Designing a minibinder against MOB kinase activator-like 2

A tryptophan in a helix near the start of the chain is the landmark of this site on MOB kinase activator-like 2. Beside it lies a glutamate, and further along the surface come histidines, leucines and more acidic residues. The starting minibinder, 74 residues long, laid two helices across this mixed surface.

Target sequence: MRLLVDLPAGLDYNEWLASHTMALFDHVNLVYGTVSEFCTPSGCPDMTGPGQKIYLWFDEKGKKTKVAAPQYIDYVMTFIQKTISDETIFPTKYANEFPSSFESIVRKIVRLLFHVVAHLYAAHFKEVALLGLHTHLNLTFAHLTALHHRFALIDAKETEVLQDLEVALRLTEDPTAEASSEDACDAASEATETDSRTHLQDEASSDNKS

Starting binder: MSEEELKELLKEFSENSEEIPELWIRFVERAEENPGSKISLRDLYAEYKPIQRKKMAELRELARRIREFLRERR

Backbone model:
Amino acid sequence: MRLLVDLPAGLDYNEWLASHTMALFDHVNLVYGTVSEFCTPSGCPDMTGPGQKIYLWFDEKGKKTKVAAPQYIDYVMTFIQKTISDETIFPTKYANEFPSSFESIVRKIVRLLFHVVAHLYAAHFKEVALLGLHTHLNLTFAHLTALHHRFALIDAKETEVLQDLEVALRLTEDPTAEASSEDACDAASEATETDSRTHLQDEASSDNKS
Amino acid sequence: MSEEELKELLKEFSENSEEIPELWIRFVERAEENPGSKISLRDLYAEYKPIQRKKMAELRELARRIREFLRERR
């Protein structure tokens, strides 16, 4: 399924970003909310991504902390919900303007949503698949990836942990592998296992600095 | 509650969740039909938002019922 993220001619860029951002949040929130009972402090004492990536939470003072995944995700989803609900940031009326920092805020939201998606693939994909949500998660990741690529929303280093999945789902314009990626589920499992052996710790330290 | 009832609930959840991407695609298609038009994208989103919220609320209720059954099995 192709996700249409290209800005149509004559439409406002900030309105386009806002619409996609709100949709992505809803989709990630649904998948996580459904499997959240399997994400426990004892089972996920760190916020992990593929390749043993660990995401650190930056508090309001900018200090890095390790938090268990369920608390990290609660912080993320609470922050995003509050931000989307703020009329001064996500205005619903035509006469109200987006803040000049709007794209920067969207970049932070999309990056944090990527962390949640990465954790679901790395730690909870078995439960996602058992509940029949794997197709929805793959489509949500496809949507996030397409938006990110179109508007350069996340640094490429930060998305490398799922790059093999991007290629397998045909989300990246790979000049050498435009062949098929017919088995996205197997590719997702394989990419997750392969990435778990890489050294991505430094990216975890810097990913939360917004 | 039986395992068969849980299977039916999981199937209903899965089928309904697949409609969410379809609603988004229809929103995008409507926006594309009006390139260079005077229509505000926020006005189009305001028509879409209640429909999506209703579907999301239905899915959240199904998810809550599924989680309740899983807890009862513990």
């Amino acid at each position: 399924m192709r996700l249409l993220v290209d800005l149509p001619a004559g439409l406002d860029y900030n309105e386009w970003l806002a619409s996609h951002t709100m949709a992505l949040f809803d989709h990630v929130n649904l998948v996580y909310g459904t499997v959240s009972e399997f994400c426990t402090p004892s089972g996920c004492p760190d916020m992990t991504g593929p390749g043993q990536k660990i995401y650190l939470w930056f508090d309001e003072k900018g200090k890095k902390t390790k938090v268990a995944a369920p608390q990290y995700i609660d912080y993320v989803m609470t922050f995003i919900q509050k931000t989307i609900s703020d009329e001064t940031i996500f205005p619903t009326k035509y006469a109200n303007e987006f803040p000049s920092s709007f794209e920067s805020i969207v970049r932070k939201i999309v990056r944090l949503l990527f962390h949640v998606v990465a954790h679901l693939y790395a730690a909870h994909f078995k439960e996602v698949a058992l509940l029949g949500l794997h197709t929805h998660l793959n489509l949500t990741f496809a949507h996030l990836t397409a938006l990110h690529h179109r508007f350069a929303l996340i640094d490429a280093k930060e998305t490398e942990v799922l790059q093999d999945l991007e290629v397998a789902l045909r989300l990246t314009e790979d000049p050498t592998a435009e062949a098929s990626s017919e088995d996205a589920c197997d590719a997702a499992s394989e990419a997750t296992e392969t990435d778990s052996r890489t050294h991505l710790q430094d990216e975890a330290s810097s990913d939360n600095k917004s | 509650m039986s395992e068969e009832e849980l299977k039916e609930l999981l199937k209903e959840f899965s089928e309904n969740s697949e409609e969410i991407p379809e609603l988004w695609i229809r929103f995008v298609e409507r926006a594309e039909e009006n390139p260079g038009s005077k229509i505000s994208l926020r006005d189009l989103y305001a028509e879409y938002k209640p429909i999506q919220r209703k579907k999301m609320a239905e899915l959240r209720e199904l998810a809550r019922r599924i989680r309740e059954f899983l807890r009862e099995r513990r």

Nothing here was measured: every structure and every effect on binding is a prediction. Each variant was built on the best design so far, called the current lead, and compared with it.

The first replacement was isoleucine 39 to valine, in the binder's loop, where the isoleucine made no lasting contact with the target. The variant was predicted to bind more strongly than the starting design, and it became the current lead. Val39 did not touch the target either, although binder Arg53 gained a salt bridge to target Asp26. Any benefit was presumably indirect.

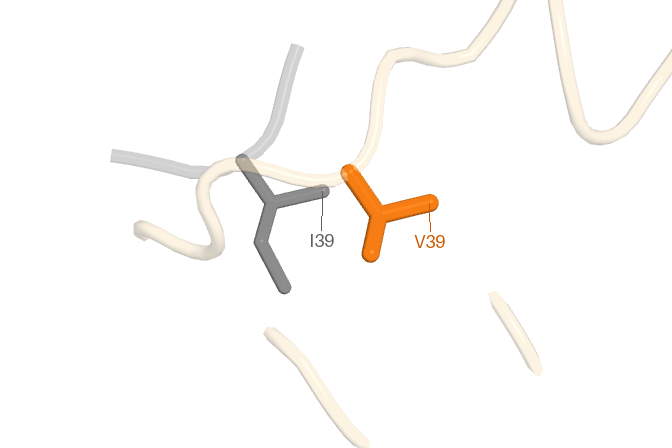
Isoleucine 39 to valine, with the old side chain gray and the new one orange; target residues, blue in the close-ups, are too distant to appear here. In every panel, a dashed line is a polar contact in that particular model; the description keeps to bonds found in a majority of the models.

The next variant combined phenylalanine 13 to aspartate, in the first helix, with glutamine 52 to glutamate, in the second. Phe13 had rested on target Leu133, while Gln52 grazed target Asp26 and His27. This binder was predicted to stick far worse than the current lead and was dropped. It had no reliable placement on the target. A carboxylate suits neither a leucine surface nor the neighborhood of an aspartate, so either replacement could have been responsible.

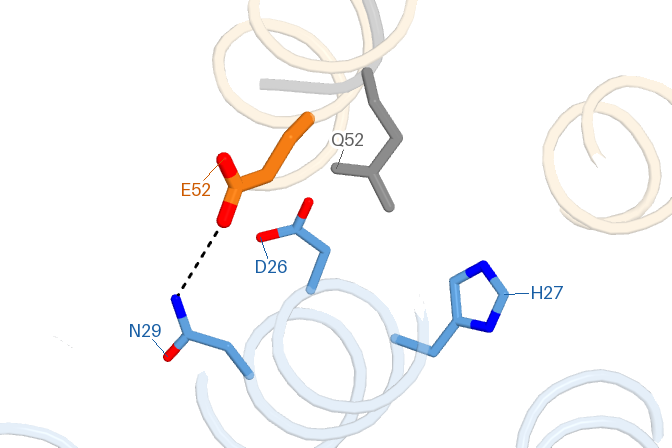
Glutamine 52 to glutamate, with target Asp26, His27 and Asn29.

Leucine 41 to phenylalanine altered a residue of the second helix that lay against target Leu11, Glu15 and Trp16 and made a backbone hydrogen bond to Glu15. The computed interaction was weakened, and the leucine stayed. The complex could not be modelled with confidence, so it is only an inference that the ring fitted this space poorly.

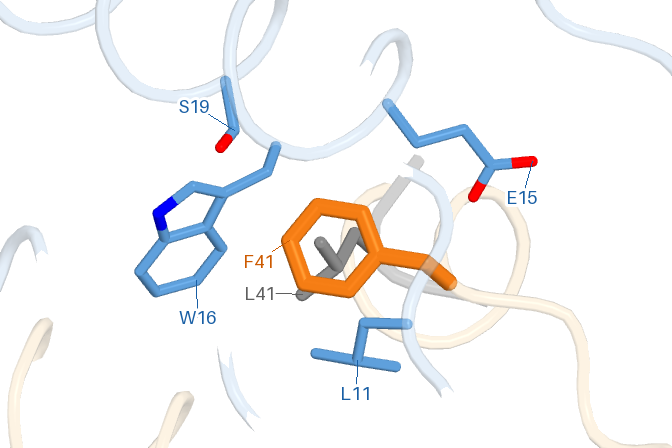
Leucine 41 to phenylalanine, with target Leu11, Glu15, Trp16 and Ser19.

Phenylalanine 27 to histidine was paired with arginine 67 to alanine. In the first helix, Phe27 had touched target Ser19; in the second, Arg67 had formed a salt bridge with target Glu37 and a hydrogen bond to the backbone of Thr34. The variant was predicted to bind far less strongly than the current lead and was discarded. No dependable binding position emerged. Alanine cannot pair with a glutamate, and histidine is more polar than phenylalanine, but their effects could not be separated.

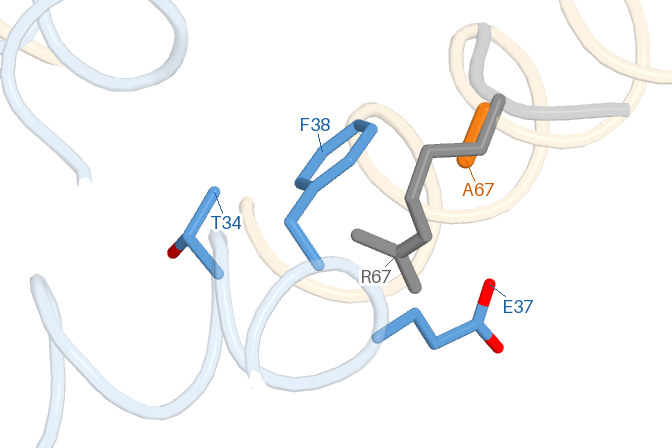
Arginine 67 to alanine, overlaid on the earlier design's pose, with target Thr34, Glu37 and Phe38.

Glutamate 32 to tyrosine changed a residue of the first helix that had no persistent target contact in the current lead. The binder bearing it was expected to stick better, and it took over as the lead. Tyr32 nestled against target Leu4, Pro8 and Trp16 and hydrogen-bonded to the backbone of Asp6, while the salt bridge from binder Arg53 disappeared. The ring probably covered a nonpolar patch that glutamate had left unused, with the hydroxyl available for polar contact.

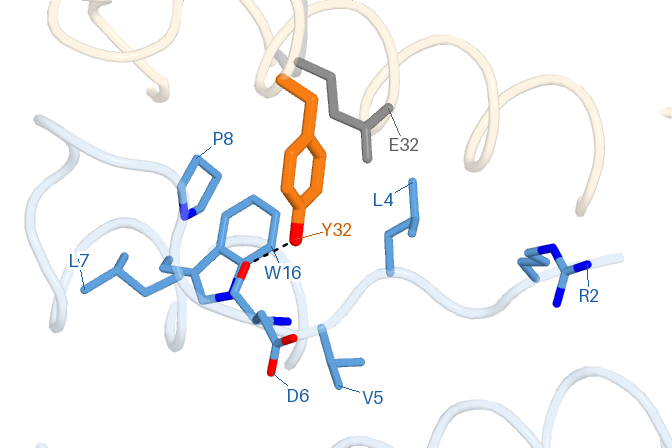
Glutamate 32 to tyrosine, with target Arg2, Leu4, Val5, Asp6, Leu7, Pro8 and Trp16.

Leucine 41 to phenylalanine was then made in this new background, where the leucine still lay on target Leu11, Glu15 and Trp16. The modelled interaction was weakened, and the lead was unchanged. The ring kept those partners and reached target Ser19, and binder Ser40 and Asp43 gained hydrogen bonds to target Tyr94. However, binder Phe27 left Ser19, and binder Arg42 lost its bond to the backbone of target Asn96. The larger side chain may have made room at its neighbors' expense.

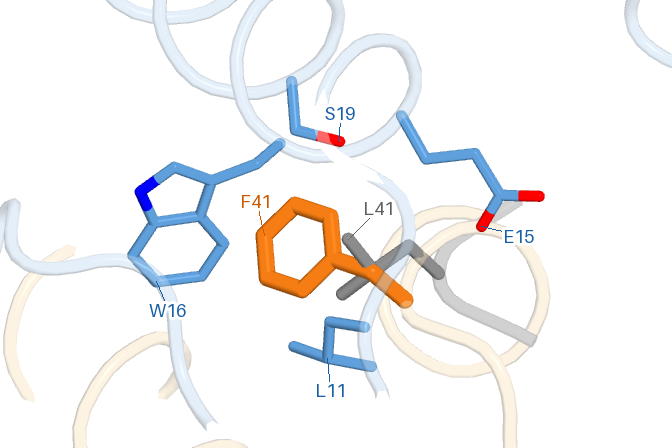
Leucine 41 to phenylalanine in the Tyr32 background, with target Leu11, Glu15, Trp16 and Ser19.

Glutamine 52 to glycine removed a side chain that sat against target Asp26. This variant was predicted to bind far less strongly than the current lead and was set aside. Gly52 had no lasting contact. Binder Ser14 and Ser17 gained hydrogen bonds to target Gly132 and His136, but binder Phe27 and Arg42 lost their packing on target Ser19 and Lys93. Besides leaving Asp26 without this partner, the flexible glycine may have destabilized the second helix.

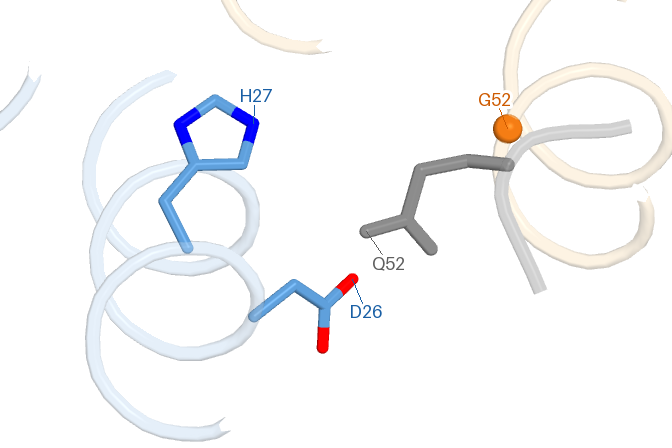
Glutamine 52 to glycine, with target Asp26 and His27.

Isoleucine 20 to threonine involved a residue of the first helix that leaned on target His27 and His136. The resulting binder was computed to stick far worse than the current lead, so isoleucine was retained. Thr20 only brushed the histidines. Threonine is branched like isoleucine but shorter and more polar, and it probably covered their rings poorly.

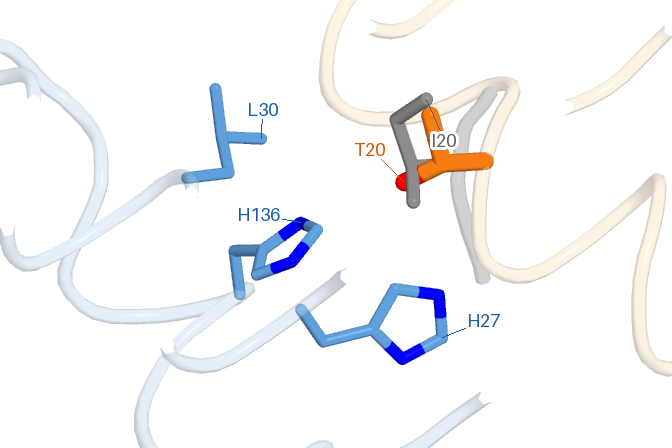
Isoleucine 20 to threonine, with target His27, Leu30 and His136.

Glutamine 52 to aspartate returned to the residue lying against target Asp26. In this variant the predicted interaction was greatly weakened, and the lead stood. No trustworthy complex was obtained, but repulsion between the two aspartates is a plausible cause. Together with the glycine result, this suggested that the position benefits from a side chain that reaches Asp26 without sharing its charge.

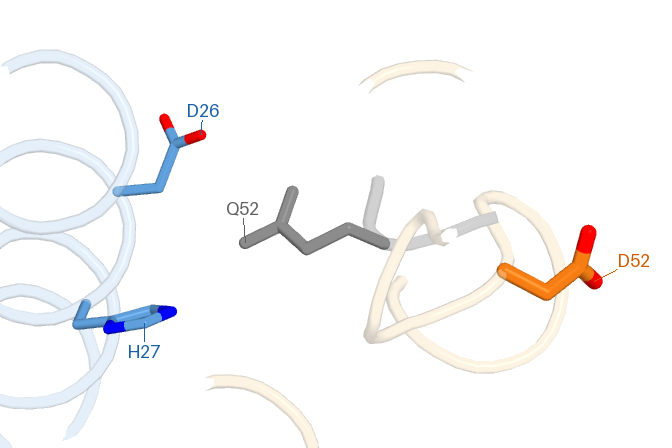
Glutamine 52 to aspartate, overlaid on the earlier design's pose, with target Asp26 and His27.

Leucine 10 to valine and phenylalanine 13 to isoleucine were made together in the first helix. Both original residues touched target Leu131, and Phe13 also covered Leu133. The variant was expected to bind less strongly than the current lead and was not kept. Val10 merely skimmed target Leu130 and Gly132, while Ile13 met Gly132 and Leu133. Binder Ser17 and Glu18 picked up target His136 and Thr135, but binder Ile25 and Phe27 lost target Met1 and Ser19. Shrinking both side chains may have left Leu131 too exposed.

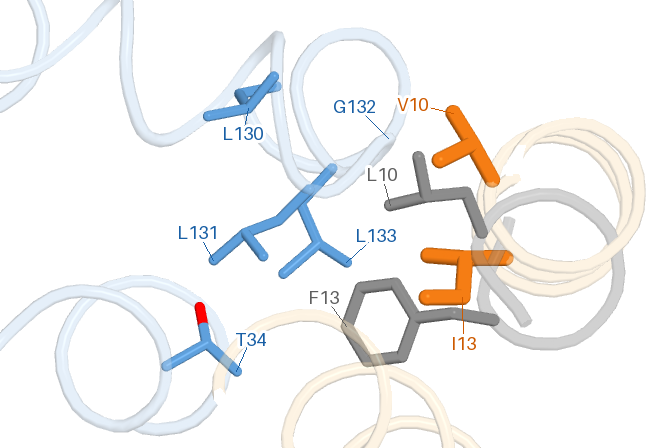
Phenylalanine 13 to isoleucine and leucine 10 to valine, with target Thr34, Leu130, Leu131, Gly132 and Leu133.

Leucine 70 to isoleucine lay near the end of the second helix, where the leucine made only glancing contact with target Leu130. This binder was predicted to stick better and became the current lead. Ile70 made similarly faint contact with target Leu131, and binder Ile25 lost its contact with target Met1. These contacts did not explain the gain.

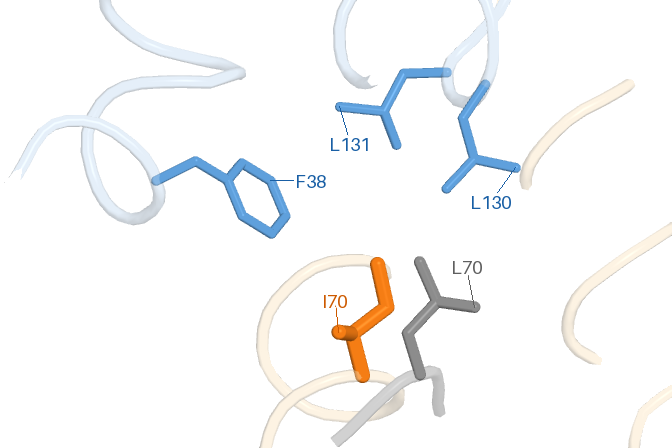
Leucine 70 to isoleucine, with target Phe38, Leu130 and Leu131.

Leucine 41 to phenylalanine was introduced into that lead too, the leucine again resting on target Leu11, Glu15 and Trp16. The computed interaction was greatly weakened, and the variant was dropped. Phe41 touched Leu11, Trp16 and Ser19, with a backbone hydrogen bond to Glu15. Despite some new contacts elsewhere, binder Phe27 lost Ser19, Tyr32 lost Trp16, and Arg42 lost its packing on target Lys93. Crowding by the ring would fit the results in all three backgrounds.

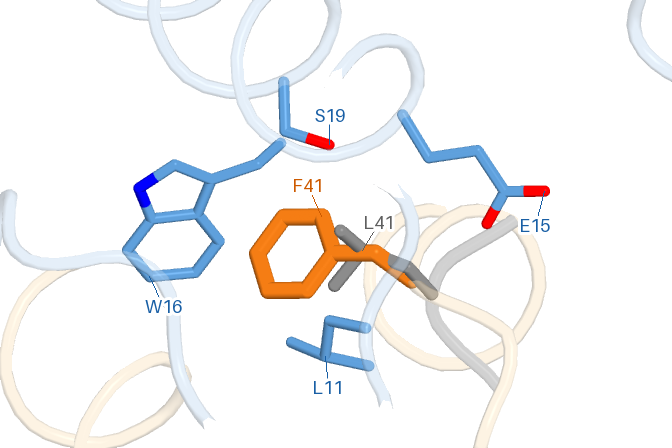
Leucine 41 to phenylalanine in the Ile70 background, with target Leu11, Glu15, Trp16 and Ser19.

Glycine 36 to histidine came together with leucine 41 to arginine. Gly36, in the binder's loop, had shared a backbone hydrogen bond with target Ala9, and Leu41 had its usual partners, Leu11, Glu15 and Trp16. The variant was predicted to bind far less strongly than the current lead and went no further. Its position on the target was uncertain. Histidine may have strained a loop shape that glycine allows, or the long, charged arginine may have been a poor fit beside Leu11 and Trp16.

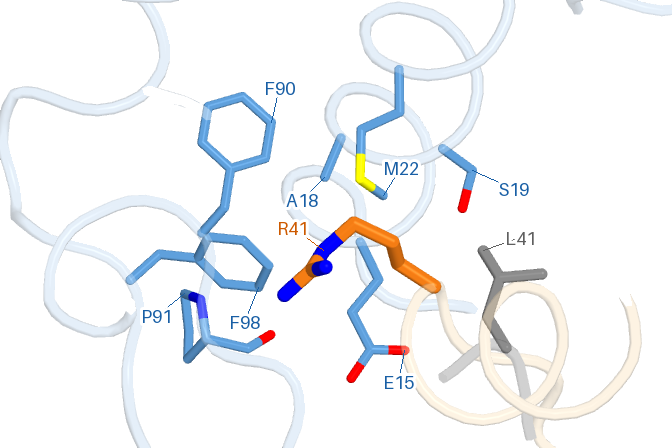
Leucine 41 to arginine, overlaid on the earlier design's pose, with target Glu15, Ala18, Ser19, Met22, Phe90, Pro91 and Phe98.

Isoleucine 66 to glutamate changed a residue of the second helix that lightly touched target Leu131. The binder bearing it was expected to stick far worse than the current lead and was abandoned. It could not be placed reliably. So faint a contact hardly explains the loss by itself; a charge may have been costly beside the target's leucines, or may have disturbed packing between the binder's helices.

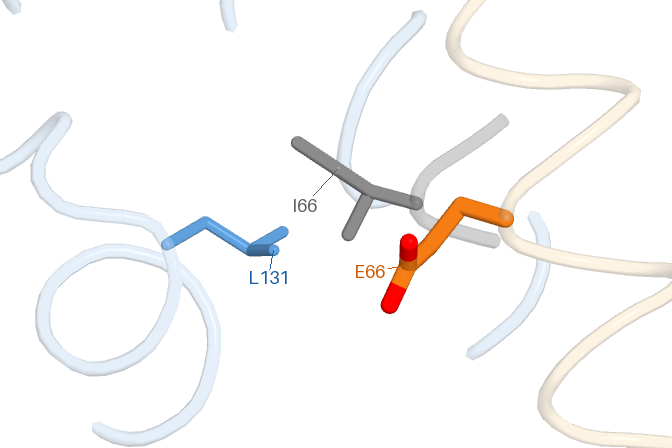
Isoleucine 66 to glutamate, overlaid on the earlier design's pose, with target Leu131.

Leucine 10 to valine was next combined with arginine 42 to lysine. Leu10 lay on target Leu131. Arg42, in the second helix, formed a salt bridge with target Glu15, lay along Pro91, Thr92, Lys93, Tyr94 and Phe98, and hydrogen-bonded to the backbone of Lys93 and Asn96. The predicted interaction was preserved at about the same level, and the lead remained. Val10 just grazed target Leu130. Lys42 kept the salt bridge and touched Thr92 and Lys93, but lacked the backbone bonds. Positive charge may therefore matter more here than arginine's wider network, though the valine could have masked a difference.

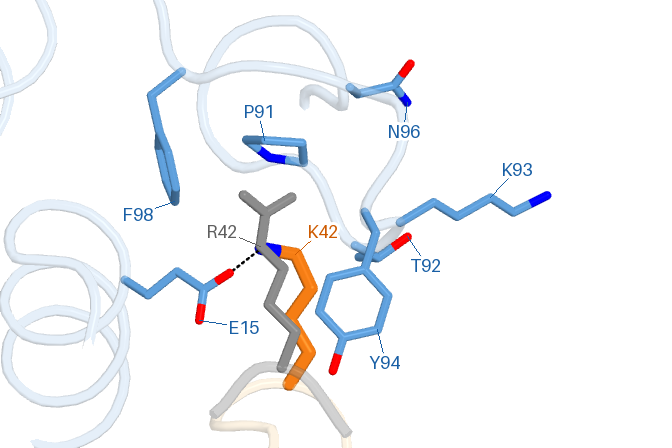
Arginine 42 to lysine, with target Glu15, Pro91, Thr92, Lys93, Tyr94, Asn96 and Phe98.

Proline 21 to leucine altered a residue within the first helix that touched target Leu139. The variant was predicted to bind more strongly and became the current lead. Leu21 kept Leu139 and also reached target His27 and His136, while binder Tyr32 gained contact with target Leu3. The longer side chain probably filled this space better. Leucine also has the backbone amide hydrogen that proline lacks, which may have steadied the helix.

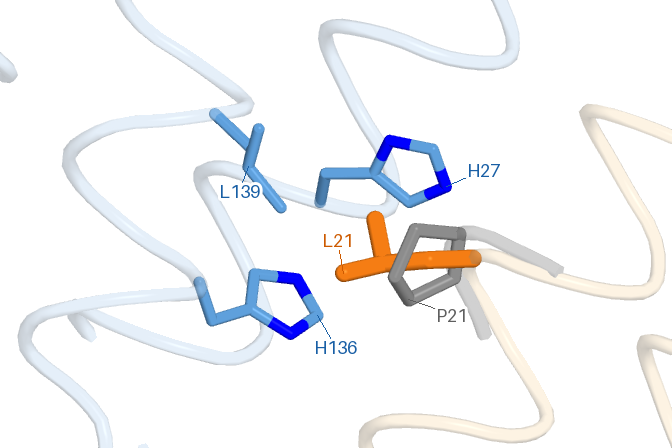
Proline 21 to leucine, with target His27, His136 and Leu139.

Tyrosine 32 to histidine exchanged a ring that lay on target Leu3, Leu4, Pro8 and Trp16 and hydrogen-bonded to the backbone of Leu3 and Asp6. This binder was computed to stick about as well as the current lead, and tyrosine was kept. His32 touched Asp6 and Pro8 and bonded to the backbone of Leu4 and Asp6. Binder Ile25 gained target Leu4, while binder Tyr45 lost target Ser19. A smaller ring capable of hydrogen bonding apparently sufficed, even without reaching Trp16.

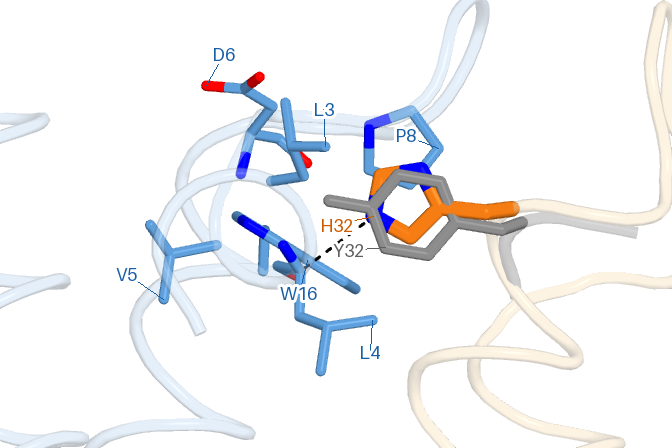
Tyrosine 32 to histidine, with target Leu3, Leu4, Val5, Asp6, Pro8 and Trp16.

Leucine 10 to valine was also paired with tryptophan 24 to phenylalanine, both in the first helix. Leu10 rested on target Leu131, and Trp24 on target Ser19, His20, Ala23, His27 and His143. The modelled interaction was strengthened, and both replacements entered the lead. Val10 held on to Leu131. Phe24 gave up His27, kept the other partners and gained target Leu3, which binder Tyr32 no longer touched. The smaller ring may have fitted better beside binder Leu21, but neither replacement was tried alone, so the credit belongs to the pair.

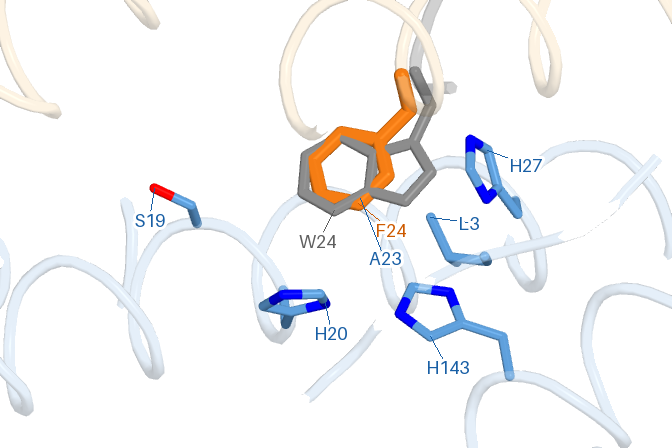
Tryptophan 24 to phenylalanine, with target Leu3, Ser19, His20, Ala23, His27 and His143.

That variant was the best overall, carrying Val10, Leu21, Phe24, Tyr32, Val39 and Ile70. It was predicted to bind far more strongly than the starting design, with a confidently modelled interface.

Final binder: MSEEELKELVKEFSENSEEILELFIRFVERAYENPGSKVSLRDLYAEYKPIQRKKMAELRELARRIREFIRERR

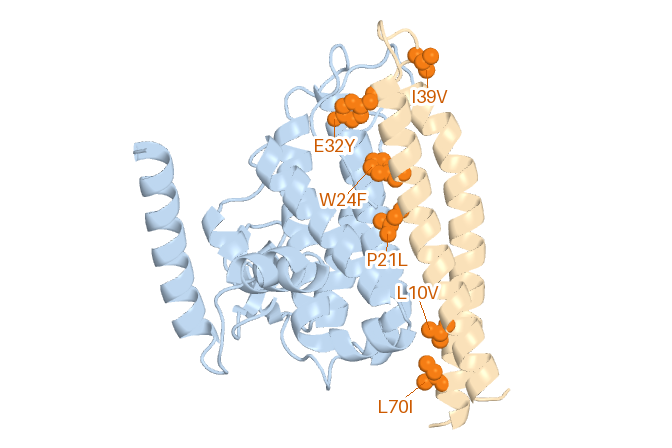
The final complex, with the target pale blue, the binder pale orange and the side chains that differ from the start shown as orange spheres.

For this target, the predictions favored nonpolar side chains along the binder's first helix: isoleucine at 20 and leucine at 21 by target His27 and His136, an aromatic ring at 24 by target His20 and Ala23, and a hydrogen-bonding ring at 32 by target Pro8. Hydrophobic residues at 10 and 13 covered target Leu131 and Leu133, although shrinking both together was unfavorable. On the second helix, the predictions favored leucine at 41 against target Trp16, a positive charge at 42 facing target Glu15, and glutamine at 52 beside target Asp26. The final model also paired binder Lys49 with Asp26 and Arg71 with target Glu37, though neither position was varied. The predictions argued against phenylalanine at 41, threonine at 20, glycine or aspartate at 52, and glutamate at 66.